User: What surface of indole-3-glycerol-phosphate synthase from the Parcubacteria group does this minibinder cover?
Target: MYKNIKIIAEVKTQSPFGYKSDNTWNELFKVANKIGDIISIHTDDRWGGSFDLIKKARSLTKKPILAKGIHERDEDIQKAIDAGADWVLVVGRIPRVHLEKCLIEPLTLQELKNIPESYKAVWNSRDLLNGKFKKESFEEARGLFKGWLCQASNIKTVDDIKKGAEAVLVGTYLLDFEKSVSYTQINSKYIG
Starting binder: MDPHLRRFYRRYARRLLREARREARRRGRRSGDPEDARRFVFAYAMRQAGSNPSLLAMVKELM

Structure prediction before any mutation:
């Protein structure tokens, strides 16, 4: 099942691809703080984020905070850390600072192959330009990368967690996922 | 399409092409046959772009 898999629970109020939550940031945060081992907070306003929301989250939880964003410049990484993030996502590159605090999100499987195994990686199945799902699967990414690998995007319930995921990053379907976690806990004593 | 995200992907594609040109030089594909060098650069960058349609399109556009 999903035993020992870390849940990265994401507070996302919107996306540039048409998603808009019926819930406020505070409502989503409460759910994320309840079920997440790590709380993911967007720093990019295109996803309803800001660096100030990292500061707000820091005041509301003792759990680890992941700053979610492209973080195209090394200065963005420092800014997220200064705001209170414990982890920082970096998309499409290996940063030159704070690498030990970074999760690396490659755009392609070829980029993933170039990430050293000692680094933490995220396979995001969603294309960030058009919002559509990539053809390359998590299973392909898991087969190519031998290090710590997080499964991201299109995770609606615990049944969507793929074999070999060390963490899952749940955003759009946070409320559906919460429901499925509670249901699984009720049934787990009969399954084993 | 968000113009900031488009610029990010375009910069990524430019980096793929720069790396492909560097690899072509390292393998000696710049001397002798310029069309062979161009074919190598294109194929290499397209392989690095994988099956991402937007990134593939940007590599094609920049060639």

Reply: Mostly loops. The binder's first helix lays L5 against target P16, F17 and W47, F8 against target I70, E72, V91 and L107, and Y9 and Y12 around that same L107. Its second and third helices reach target Q110 and L129. All structures and binding outcomes here are predicted, and none is measured.

User: What happens in a candidate with Y9->K, G50->M and M58->R?

Reply: Computed binding goes down sharply. Y9 lies against target L107, L128 and L129 and hydrogen-bonds to D127, whereas G50 has no lasting contact and M58 only grazes L129. The candidate cannot be placed reliably, so the cause stays open.

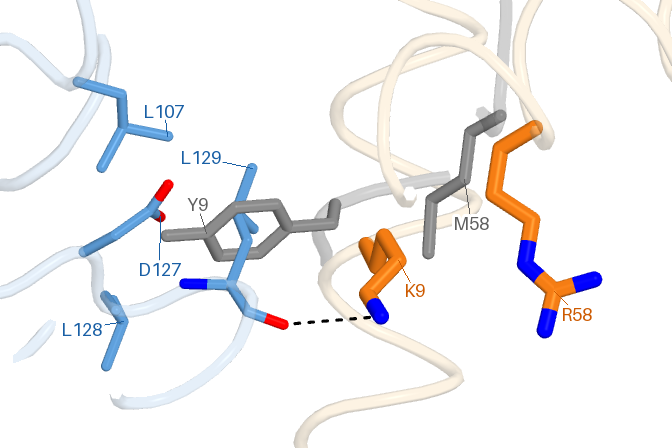
Y9->K and M58->R near target L107, D127, L128 and L129, with old side chains gray, new ones orange and target residues blue. Throughout, dashed lines are the polar contacts of just the one model drawn; the text goes by what most predictions agree on, which may be fewer bonds.

User: What about A13->I, in the first helix?

Reply: It is predicted to be beneficial, making this the best design so far. Neither residue holds a target contact, and binder D2 even loses its salt bridge to target R46. The larger hydrophobic side chain may fill out the binder's own core.

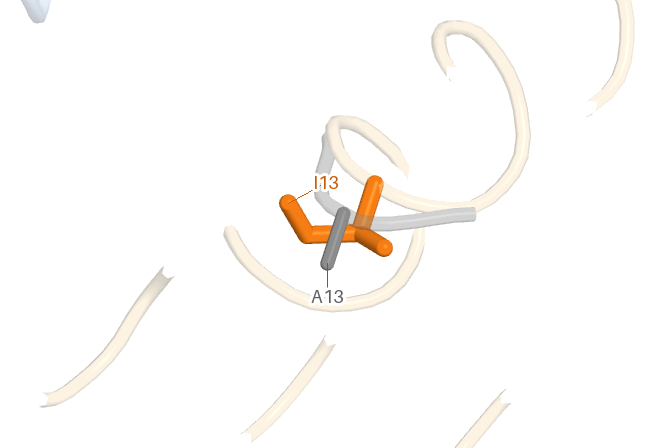
A13->I, with no target residue close enough to draw.

User: And A49->N, in the second helix?

Reply: The predicted effect is strongly negative. Both residues only brush target T108. Binder D2 regains its salt bridge, but Y9 loses its hydrogen bond to target D127. Asparagine, more polar and less suited to helices, may shift the binder's seating.

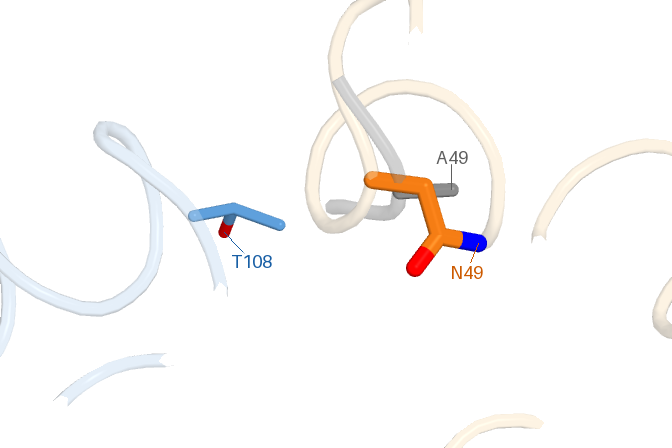
A49->N beside target T108.

User: How does L16->V fare?

Reply: Computed binding goes up, and V16 joins I13 in the best design so far. This first-helix position makes no lasting target contact with either residue, but binder Y9 now also rests against target D127, suggesting an indirect adjustment of the helix.

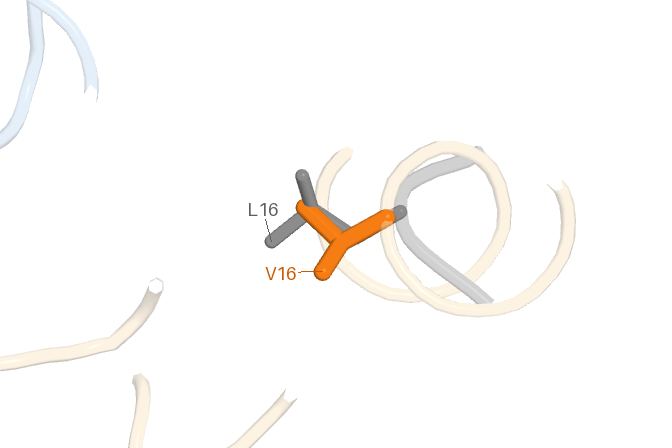
L16->V, with no target residue within drawing range.

User: What do R11->F, R15->H and N52->D do together?

Reply: They are predicted to be highly deleterious. Beforehand, R11 forms a salt bridge with target E72, R15 hydrogen-bonds to the target G92 backbone, and loop residue N52 bonds to target D127. An aspartate could repel D127, but the candidate's placement is uncertain and no substitution can be singled out.

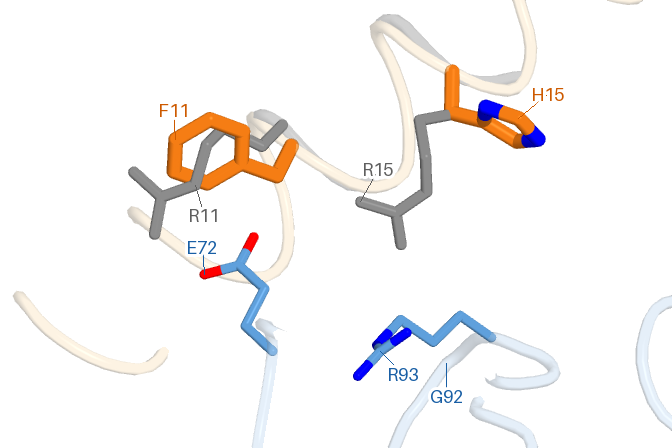
R15->H and R11->F, laid onto the earlier pose, near target E72, G92 and R93.

User: What about F8->M?

Reply: Computed binding falls steeply. The F8 ring sits against target I70, E72 and V91. Methionine keeps I70 and V91 and reaches L107, but leaves E72, while binder L5 loses target P16 and L55 loses target L107. A flexible chain probably braces this patch less well than a flat ring.

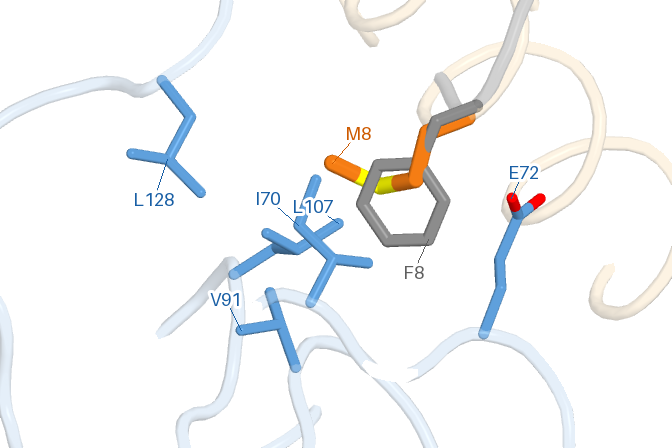
F8->M among target I70, E72, V91, L107 and L128.

User: And R6->P?

Reply: The predicted effect is large and negative. Proline touches target L129 more fully than arginine does, yet binder M1, Y9 and L55 each lose a contact. Lacking a backbone amide hydrogen, proline likely distorts the start of the first helix.

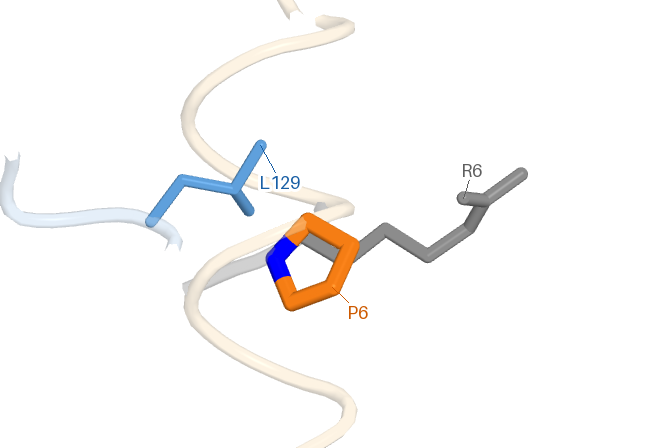
R6->P next to target L129.

User: Suppose a candidate has R6->Q, Y9->A and R11->H.

Reply: That combination is predicted to be neutral, so it is not carried forward. Q6 has no lasting contact, A9 keeps only target L129 from the tyrosine's network, and H11 gives up the salt bridge to target E72. Binder F8 and L55 gain contacts with target L107 and L129 respectively, which may compensate. In this combination, at least, Y9 and R11 are dispensable.

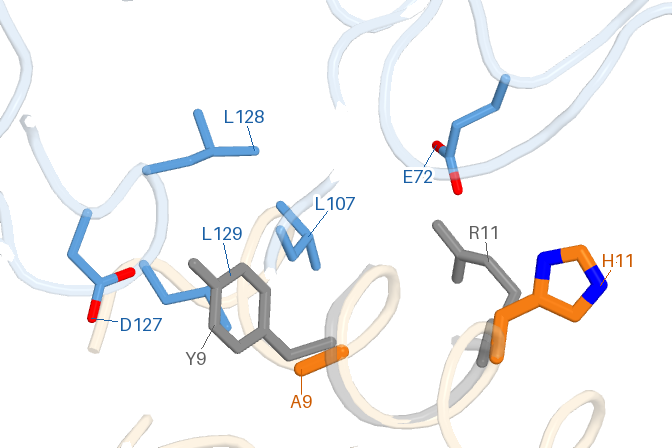
Y9->A and R11->H near target E72, L107, D127, L128 and L129.

User: How about D2->N, Y9->F and Y12->F?

Reply: Computed binding drops a long way, and the binder sits differently. Both tyrosines leave target L107, losing hydrogen bonds to target D127 and E111, and the phenylalanines lie against target R46 instead. N2 moves from near R46 to target G92 and E111. The hydroxyls may help fix the orientation, though Y12's role is not isolated and the previous candidate tolerates losing Y9's.

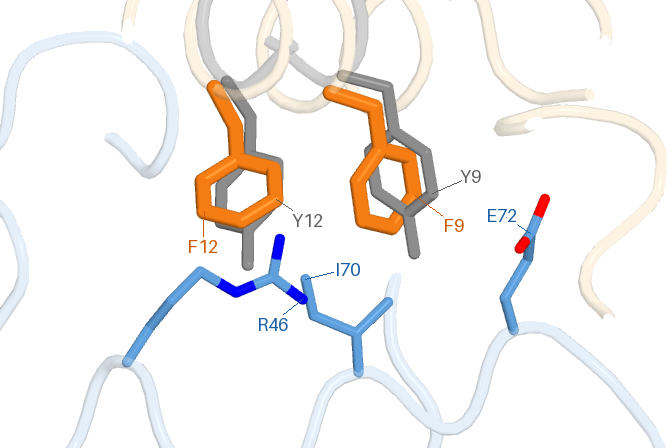
Y9->F and Y12->F, with the old binder laid onto the new pose, near target R46, I70 and E72.

User: What does R7->A do?

Reply: Computed binding is essentially unchanged, and R7 stays. Neither residue at this first-helix position engages the target. The salt bridge from binder D2 to target R46 returns without evident benefit.

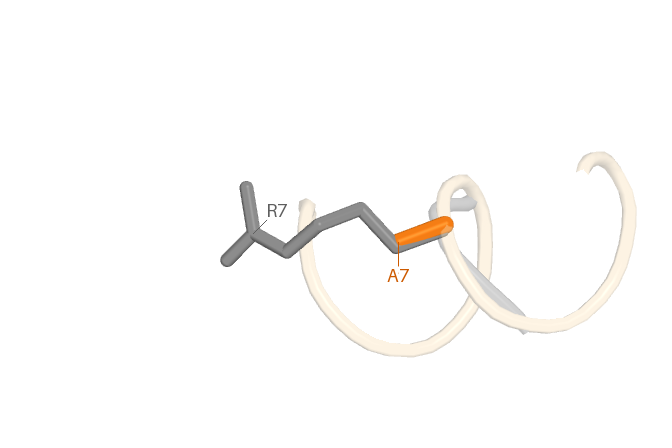
R7->A, with no target residue near enough to show.

User: And R15->Y?

Reply: It is predicted to be strongly deleterious. Arginine donates a hydrogen bond to the target G92 backbone, and with tyrosine no dependable placement emerges. A rigid ring may be unable to reproduce that reach.

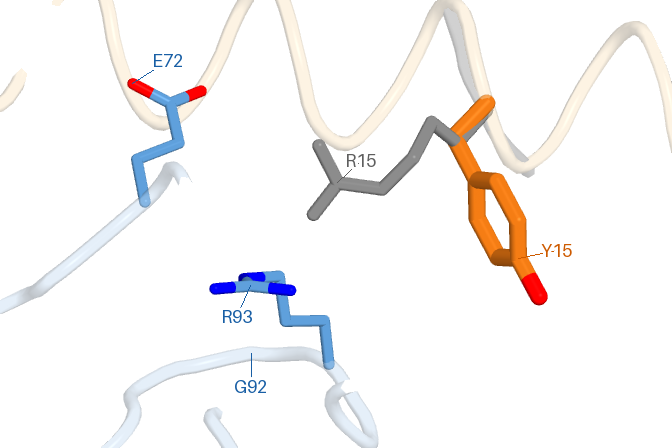
R15->Y, laid onto the earlier pose, near target E72, G92 and R93.

User: What about R15->W?

Reply: Here the predicted effect is heavily negative. Tryptophan loses the bond to target G92 and finds no lasting contact in its place. Together with the tyrosine result, this suggests the position suits a long, flexible, positive donor better than an aromatic ring.

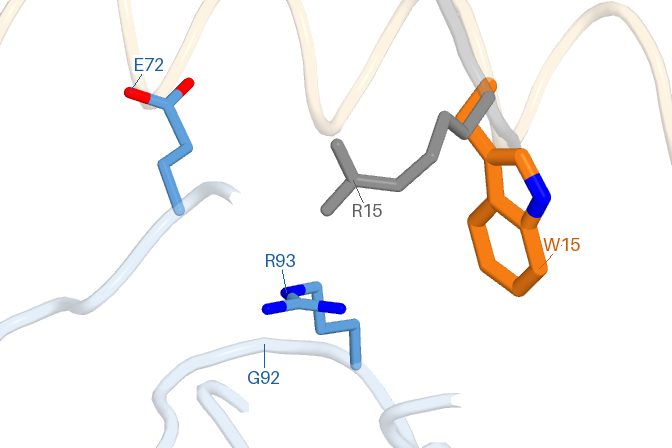
R15->W near target E72, G92 and R93.

User: How does a candidate with Q48->I, P53->D and S54->A do?

Reply: Computed binding rises, and all three enter the best design so far. In the second helix, I48 keeps glutamine's backbone hydrogen bond to target T108 and its contact with Q110. In the third, D53 forms a salt bridge with target K135 where proline had no contact, while A54 eases away from target L129. Binder R47 also gains target Q110, and S51 bonds to target E136. The new charge pair is a plausible contributor, but it is not tested alone.

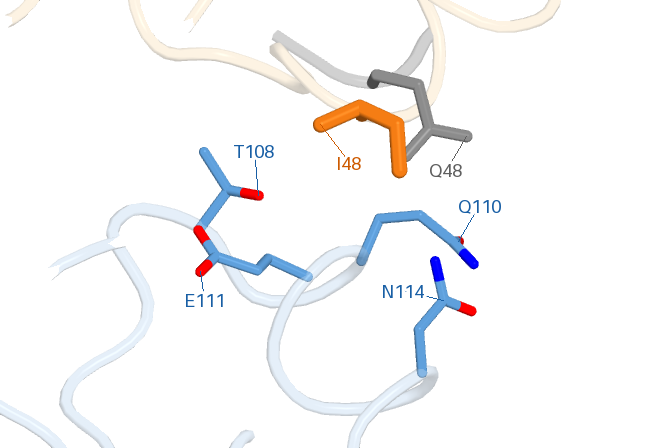
Q48->I near target T108, Q110, E111 and N114.

User: What about R6->L, L17->I and L56->R?

Reply: The set is predicted to be neutral and is not kept. L6 rests against target L129, which arginine only skims, while positions 17 and 56 stay clear of the target. With glutamine and leucine both tolerated at position 6, proline's effect looks like a backbone problem.

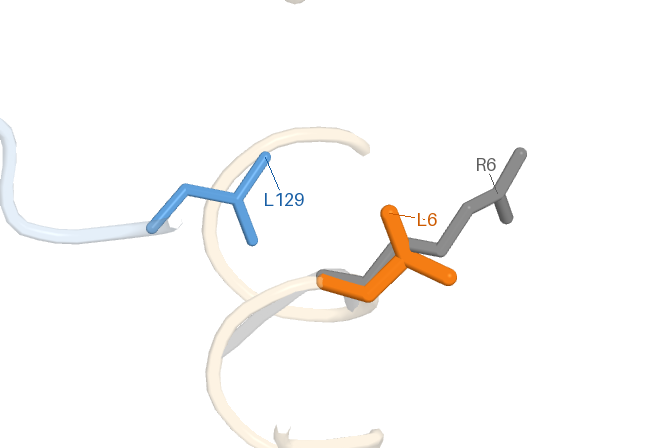
R6->L beside target L129.

User: And R47->N, in the second helix?

Reply: Computed binding holds level, so R47 remains. Asparagine lies against target Q110 just as arginine does, suggesting that this contact needs no positive charge.

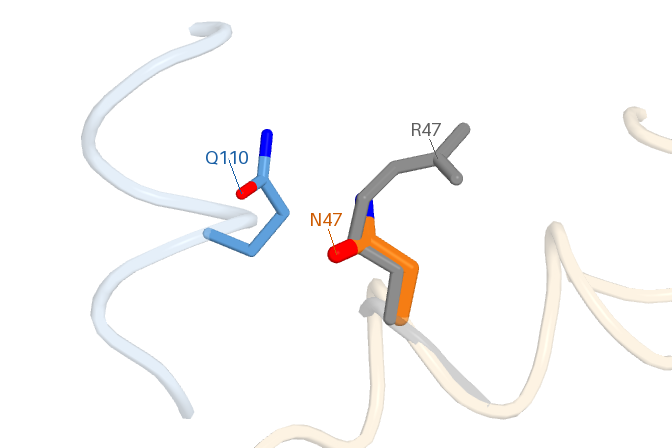
R47->N beside target Q110.

User: What if H4->E, R47->N and I48->M come together?

Reply: The predicted effect is neutral, and none is carried forward. E4 turns histidine's contact with target R46 into a salt bridge, N47 adds a hydrogen bond to target Q110, and M48 additionally reaches target E111. These peripheral gains may be too exposed to water to matter much.

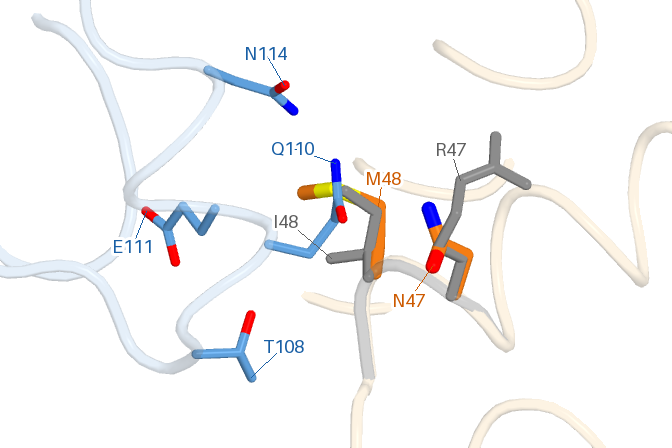
I48->M and R47->N near target T108, Q110, E111 and N114.

User: Which design is best overall?

Reply: The one carrying A13->I, L16->V, Q48->I, P53->D and S54->A. Its computed binding is far above the start's, and its interface is predicted with confidence.
Final binder: MDPHLRRFYRRYIRRVLREARREARRRGRRSGDPEDARRFVFAYAMRIAGSNDALLAMVKELM

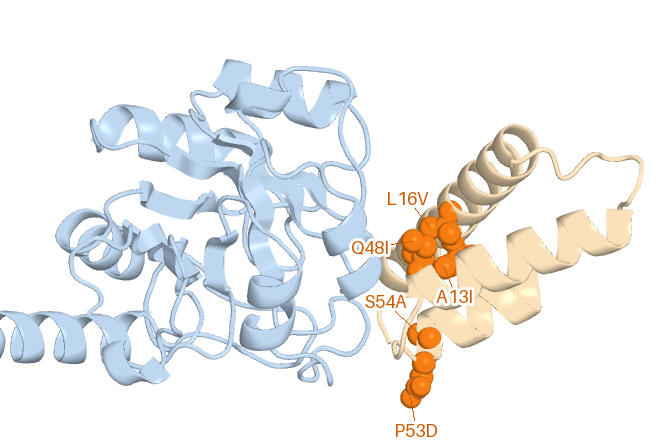
The final complex, with the target pale blue, the binder pale orange and side chains that differ from the start as orange spheres.

User: So what does this target want from a binder?

Reply: The predictions favor an intact first helix with hydrophobic L5 against target P16, F17 and W47, and an aromatic F8 over target I70, E72 and V91. Y12 contacts target L107 and bonds to E111, though its importance is never isolated. Y9 at target D127 to L129 and R11 at target E72 fit well but can be replaced in one combination. Arginine is favored at 15, although its bond to target G92 is not evident in the final model.

Away from the interface, the predictions favor I13 and V16. They also favor I48, D53 and A54 as a group, with the aspartate facing target K135, while S51 and N52 bond to target E136 and D127. They disfavor proline at 6, methionine at 8, aromatic rings at 15, asparagine at 49, and the combination of N2 with phenylalanines at 9 and 12. Extra polar contacts to target R46 or Q110 bring no clear predicted gain.